A loop proline sits at the heart of this site on a YolD-like family protein from Paenibacillus. The binder is a nanobody, numbered sequentially rather than by an antibody scheme. All structures and binding outcomes here are computed, not measured.

Target sequence: MYAVPKPGKKTKSSRPSRDDFELQELAEKLEEAKESNARLNLTVWRMPEQVQGTIDKLDPGTQRVHIQTRFDGMLKVPFIDILSAERVE

Starting nanobody: EVQLVESGGGVVQPGGSLRLSCAASGSISSIYYMAWYRQAPGKQRELVALISSRGSTRSADSVKGRFTISRVNAKDTVYLQMNSLRPEDTALYYCYMLADEDDDYSVYWGQGTLVTVSS

Predicted complex (target, then binder):
Amino acid sequence: MYAVPKPGKKTKSSRPSRDDFELQELAEKLEEAKESNARLNLTVWRMPEQVQGTIDKLDPGTQRVHIQTRFDGMLKVPFIDILSAERVE
Amino acid sequence: EVQLVESGGGVVQPGGSLRLSCAASGSISSIYYMAWYRQAPGKQRELVALISSRGSTRSADSVKGRFTISRVNAKDTVYLQMNSLRPEDTALYYCYMLADEDDDYSVYWGQGTLVTVSS
């Protein structure tokens, strides 16, 4: 079967759920990385590959995290779509 | 509503070339990435190549030096030039787009175009 997830199909189209504790932990990790200017490798729901970059801003007004990448510019990713973050260095 | 339409697939002999195209229709605010994925029978879908809004490109090791992704900015169209084709490149090729829209980002997939590399 050559199925690619499409809107309305039953497969793995939905974002993995996380509880409030898990999301708070993620937010703290991102804020710590922003303050230390650490380079992160982020898994973002539905992105073609992991995102590598530093955290420029966690924007509560838009609920987006601004990630400065080396080659792809600034990505403004919804916080809820960040599934994991790991330090690269 | 945005739709992606692939074309250019077909049957080609080993060592041959094909050029896939993917055109976006509709109004799109901002594009972060366009990409090509492929899926062969019984295998997982895999990323083949991607191009960012800044024009940077990356491709899978299995196609490096043989496939080139490019983009025409004025038409929101992406191409995949496929050279030195091998039987293992046989797959359904899908266009992908990640767009930054007002409330969230959106992911769009095409319907797929079949590439068969066979004698």

Initially, the binder's Tyr33, Leu47, Leu50 and Tyr96 surround that proline, Pro48. CDR2 faces the target's acidic Glu49 and Asp72, while CDR3 reaches its Arg46 and Arg64. Every mutation is in the binder, and each mutant is compared with the baseline, the best design so far.

## Mutant 1

Would Met34→Arg/Asp103→Trp tighten or loosen the predicted grip?

Result: Tighten it, and both mutations carry forward. In CDR3, Asp103 only grazes target Arg64, whereas Trp103 hydrogen-bonds to it through the backbone. Binder Asp104 gains salt bridges to target Arg15 and Arg46, though binder Tyr105 loses some contacts. Position 34 makes no steady contact either way, and neither mutation can be credited alone.

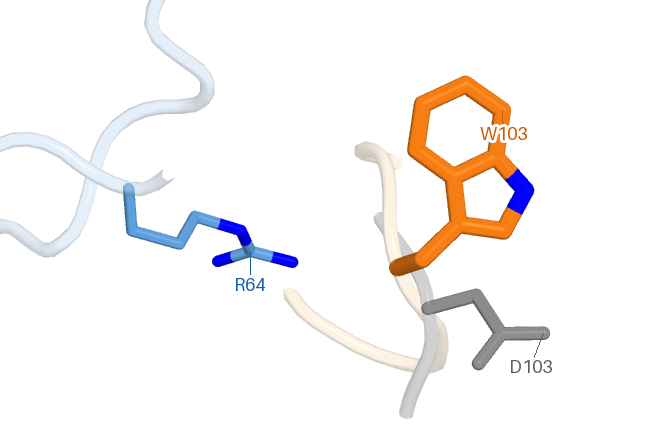
Asp103→Trp beside target Arg64, with the old side chain gray, the new one orange and target residues blue. Here and below, any dashes link polar atoms that lie close in one sampled model; the text goes by what most predictions agree on, which may be fewer bonds.

## Mutant 2

If the binder carried Tyr32→Val/Asp100→Glu/Ser106→Val, would its modelled binding strengthen?

Result: Yes, greatly, making this the baseline. The longer Glu100 keeps the salt bridge to target Arg64 and adds packing against it, while binder Trp103 settles against target Thr62. These gains may outweigh the losses: Val32 gives up a hydrogen bond to target Lys76 and most contact with Leu75, and Val106 releases target Lys10.

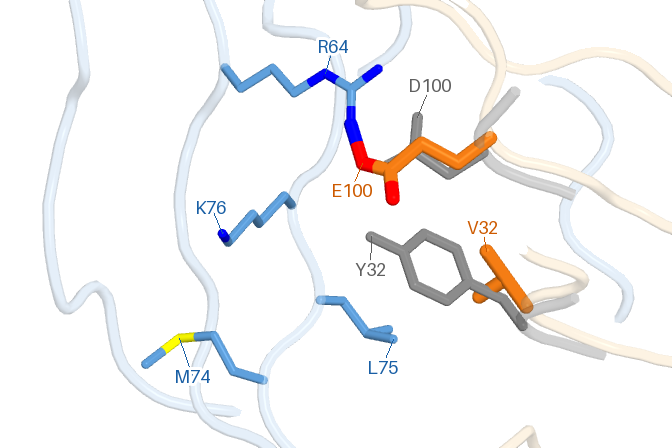
Asp100→Glu/Tyr32→Val with target Arg64, Leu75 and Lys76.

## Mutant 3

Does Arg54→Ala/Ser56→Asn retain, exceed or fall short of the baseline's predicted binding?

Result: It falls far short. In CDR2, Ala54 loses arginine's packing against target Asp72 and Gly73. Asn56 still holds target Phe71 but lacks serine's hydrogen bond to Asp72. A new bond to that aspartate from binder Ser52 apparently cannot compensate.

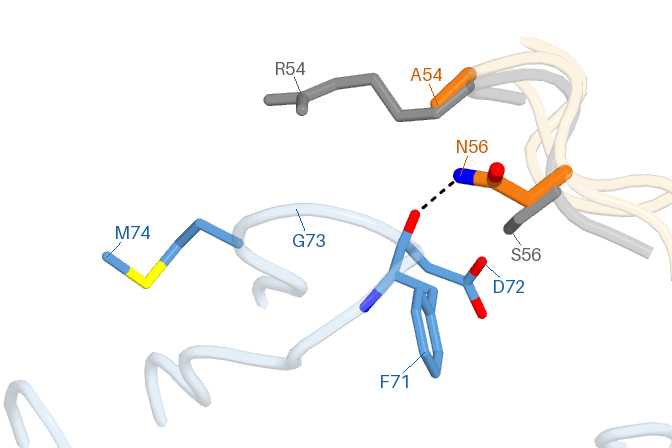
Arg54→Ala/Ser56→Asn with target Phe71, Asp72 and Gly73.

## Mutant 4

Might Arg58→Asn/Asp102→Ala be expected to bind more poorly?

Result: Yes, much poorer binding is expected, with no reliable pose. Arg58 forms salt bridges to both Glu49 and Asp72 of the target, which a neutral asparagine cannot do. Since Asp102 merely brushes target Arg64, losing Arg58 is the likelier cause.

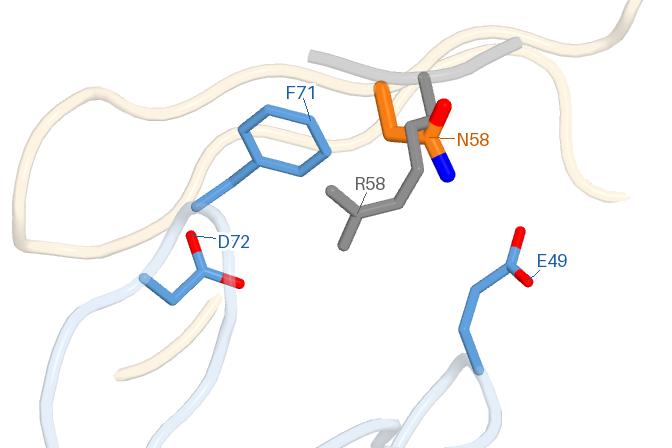
Arg58→Asn with target Glu49 and Asp72.

## Mutant 5

Would Ser52→Thr/Trp103→Asp/Val106→Ser tighten or loosen the modelled grip?

Result: Loosen it considerably. Asp103 keeps the backbone bond to target Arg64 but loses the ring's packing against Thr62, and Ser106 scarcely reaches target Lys10. Thr52 gains a hydrogen bond to target Asp72, while binder Tyr33 leaves that residue for Glu49. Changes in either region could be responsible.

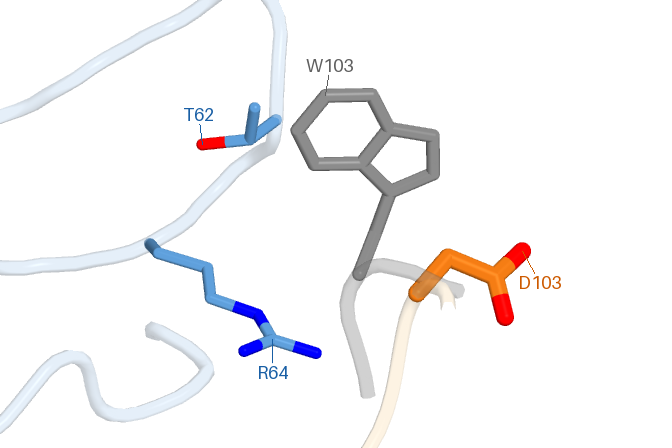
Trp103→Asp with target Thr62 and Arg64.

## Mutant 6

With Leu98→Arg/Tyr105→Ile, would predicted binding get stronger?

Result: No, it would weaken sharply, leaving the binder's placement uncertain. In the baseline, both CDR3 residues rest against target Met47, and Tyr105 also covers target Val77 and Pro78. A charge and a smaller side chain probably suit this nonpolar patch poorly.

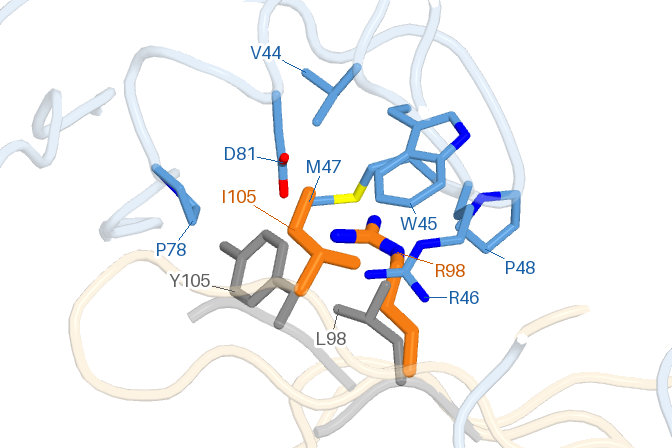
Leu98→Arg/Tyr105→Ile laid onto the baseline's pose, with target Arg46, Met47 and Pro78.

## Mutant 7

Does Asp102→Glu/Tyr105→Ile match, beat or trail the baseline's computed binding?

Result: It trails badly. Ile105 still meets target Val77 and Pro78, but loses tyrosine's contact with Met47 and hydrogen bond to the Lys76 backbone. Glu102 gains a backbone bond to target Arg64 as binder Glu100 loses its salt bridge there. A second setback involving Ile105 suggests that tyrosine's ring and hydroxyl matter.

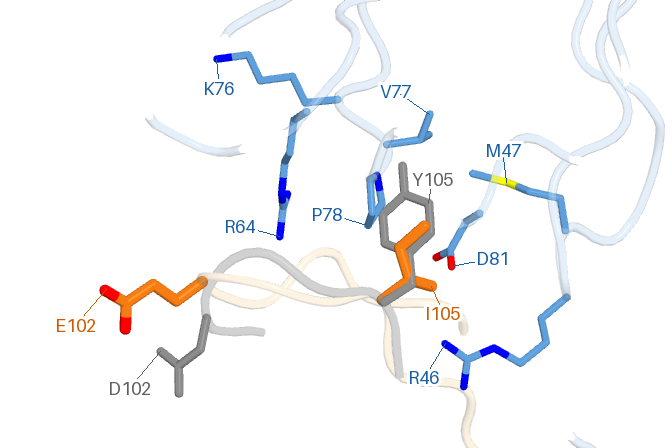
Asp102→Glu/Tyr105→Ile with target Met47, Arg64 and Lys76.

## Mutant 8

Should we expect weaker binding from Arg58→Lys/Asp104→Gly?

Result: Yes, far weaker binding is predicted, and no convincing complex emerges. Lysine keeps the charge but may not span target Glu49 and Asp72 as arginine's broad tip does. Gly104 removes a like charge near target Asp81, yet could make CDR3 too flexible.

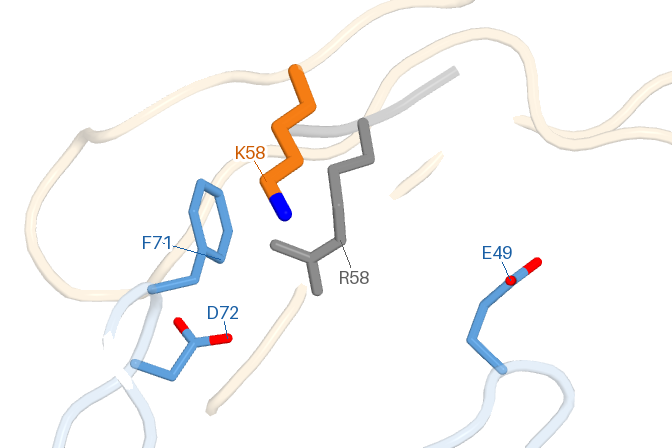
Arg58→Lys with target Glu49 and Asp72.

## Mutant 9

Would Leu50→Ile/Ser52→Thr firm up or relax the predicted hold?

Result: Relax it greatly, with no dependable pose. Leu50 lies against target Pro48 and Glu49, and Ser52 against target Asp72. Both replacements branch next to the backbone, which may crowd this face of CDR2 despite their similar chemistry.

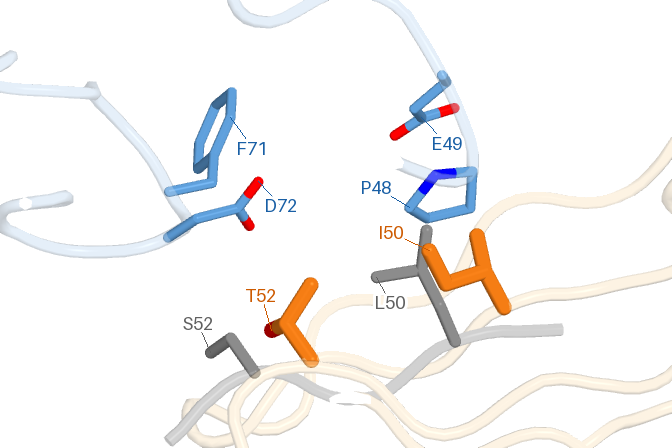
Leu50→Ile/Ser52→Thr with target Pro48, Glu49 and Asp72.

## Mutant 10

If the binder carried Tyr33→Asn/Tyr96→Lys, would computed binding improve?

Result: No, it would drop steeply, and the pose becomes uncertain. Both tyrosines press against target Pro48, with Tyr33 hydrogen-bonding to target Asp72 and Tyr96 to the backbone of target Arg46. Aromatic rings pack well against proline, so removing both probably dismantles its cradle.

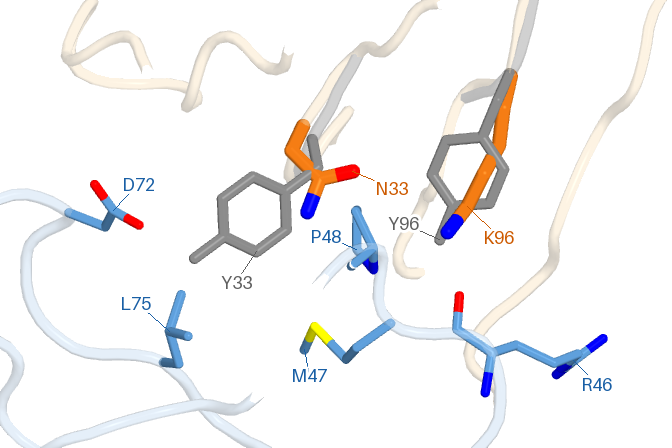
Tyr33→Asn/Tyr96→Lys laid onto the baseline's pose, with target Arg46, Pro48 and Asp72.

## Mutant 11

Does Leu50→Tyr/Tyr108→Asn retain, exceed or fall short of the baseline's modelled binding?

Result: It falls well short and cannot be placed confidently. Tyr108 has no steady target contact to lose, so suspicion falls on position 50, where tyrosine may overfill leucine's space beside target Pro48 and Glu49.

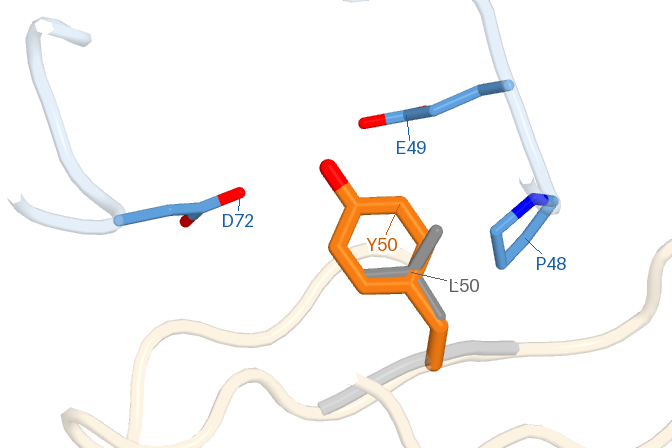
Leu50→Tyr laid onto the baseline's pose, with target Pro48 and Glu49.

## Mutant 12

Might Val32→Pro/Ser56→Gln/Tyr105→Met be expected to bind less well?

Result: Yes, a large loss is expected, with no clear pose. Val32 hardly meets target Leu75, but proline could distort CDR1. Glutamine may be too long for serine's place at target Phe71 and Asp72, and methionine lacks tyrosine's hydroxyl for bonding to target Lys76.

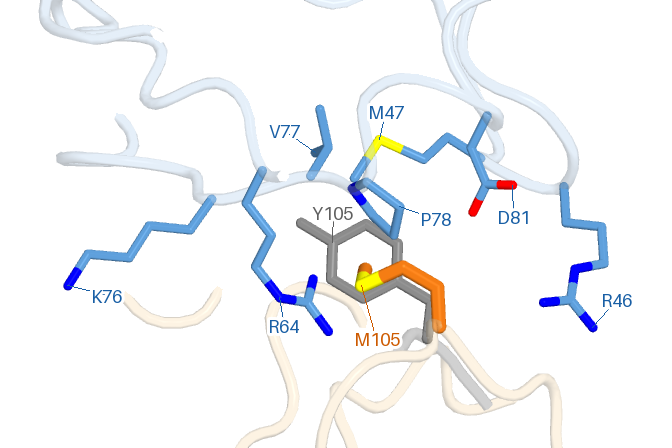
Tyr105→Met with target Met47, Lys76 and Pro78.

## Mutant 13

Would Glu101→Trp/Trp103→His tighten or loosen the computed grip?

Result: Tighten it, giving a new baseline. Glu101 has no steady partner, whereas Trp101 lies along the target's Val4, Pro5, Lys6 and Pro7. His103 keeps contact with target Thr62 and both packs against and hydrogen-bonds to Arg64. The pose shifts, and binder Asp104 gains a salt bridge to target Lys6. The broader interface plausibly explains the gain.

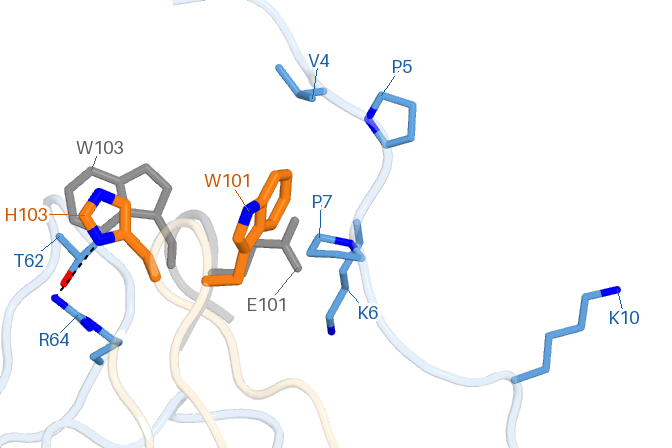
Glu101→Trp/Trp103→His with target Val4 to Pro7, Thr62 and Arg64.

## Mutant 14

With Leu50→Trp/Asp102→Trp/Tyr108→Val, would predicted binding strengthen?

Result: No, it would weaken greatly, with no trustworthy pose. Again a large ring replaces Leu50 beside target Pro48 and Glu49, suggesting crowding. Asp102 has no steady contact, but Tyr108 now touches target Gly8, so shrinking it may also hurt.

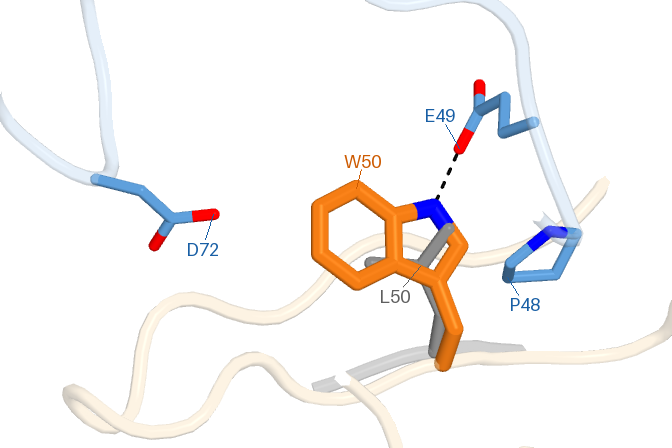
Leu50→Trp with target Pro48 and Glu49.

## Mutant 15

Does Tyr96→Leu/Leu98→Phe/Asp104→Asn match, beat or trail the baseline's predicted binding?

Result: It trails by a wide margin. Leu96 keeps contact with target Pro48 but loses the hydrogen bond to Arg46, and Asn104 forfeits the salt bridge to target Lys6. Phe98 reaches target Pro48 as well as Met47, but the pose shifts and binder Tyr33 loses its bond to target Asp72. Extra packing seemingly cannot replace these polar links.

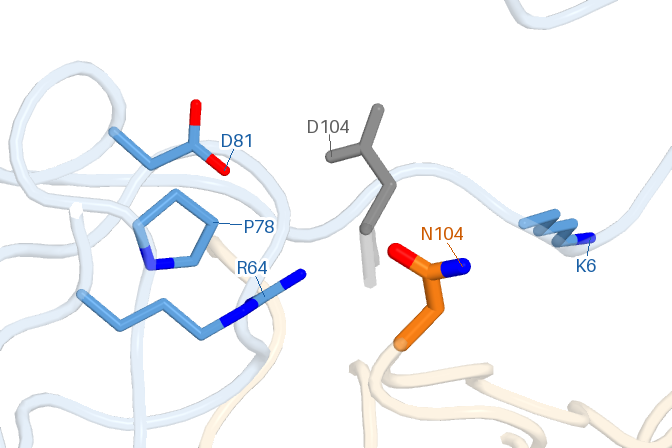
Asp104→Asn with target Lys6, Arg64 and Asp81.

## Mutant 16

Is Ser52→Val/Leu98→Val/Tyr105→Leu expected to bind more poorly?

Result: Yes, the prediction is far poorer, and the pose is unresolved. Val52 puts a nonpolar branch where serine meets target Asp72. The smaller Val98 and Leu105 probably cover less of the target's Met47 patch.

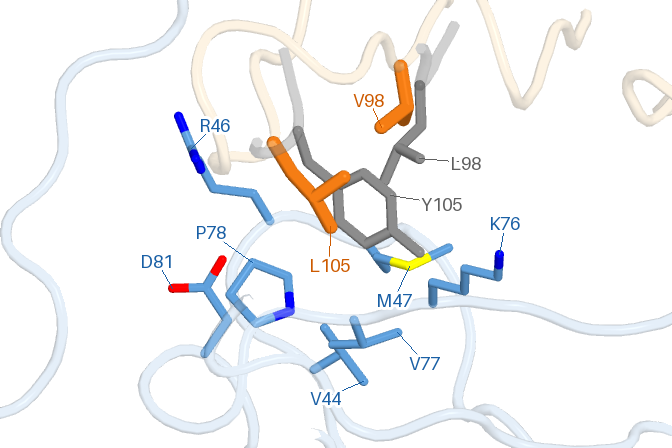
Leu98→Val/Tyr105→Leu with target Met47, Val77 and Pro78.

## Mutant 17

Would Ser52→Asp/Ser56→Asp tighten or loosen the predicted grip?

Result: Loosen it severely, leaving no credible pose. Both serines contact target Asp72, Ser56 through a hydrogen bond. Aspartates here would probably repel that carboxylate and each other.

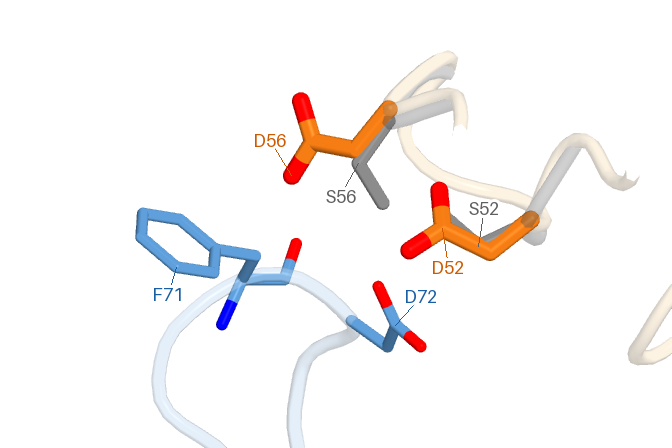
Ser52→Asp/Ser56→Asp laid onto the baseline's pose, with target Phe71 and Asp72.

## What the target wants

The best design is mutant 13, predicted to bind far better than the start. It carries Tyr32→Val/Met34→Arg/Asp100→Glu/Glu101→Trp/Asp103→His/Ser106→Val.

Final sequence: EVQLVESGGGVVQPGGSLRLSCAASGSISSIVYRAWYRQAPGKQRELVALISSRGSTRSADSVKGRFTISRVNAKDTVYLQMNSLRPEDTALYYCYMLAEWDHDYVVYWGQGTLVTVSS

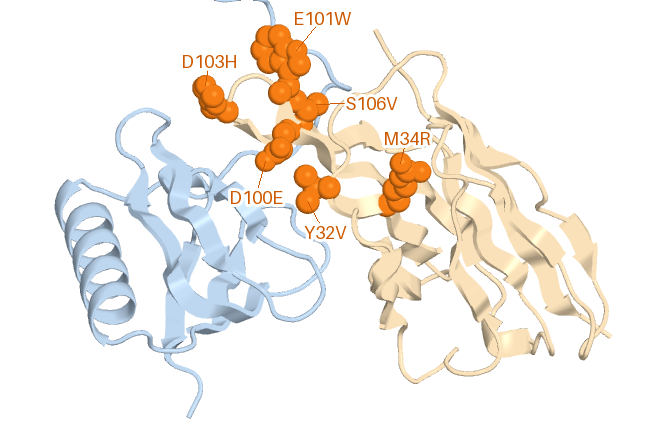
The final complex, with the target pale blue, the binder pale orange and side chains that differ from the start as orange spheres.

Because the mutations come in groups, individual preferences are inferences. The predictions favor keeping binder Tyr33, Tyr96 and Leu50 around target Pro48, with Leu98 and Tyr105 covering target Met47. For the target's acidic Glu49 and Asp72, they favor arginines at binder positions 54 and 58 and small, neutral serines at 52 and 56.

The room for predicted gains seems to lie mainly in CDR3: glutamate at 100 and histidine at 103 facing target Arg64, and tryptophan at 101 and the retained aspartate at 104 engaging the target's N-terminal stretch. The predictions argue against large rings at binder position 50, acids beside target Asp72, and replacing the binder's Arg58 or its tyrosines at 33, 96 and 105.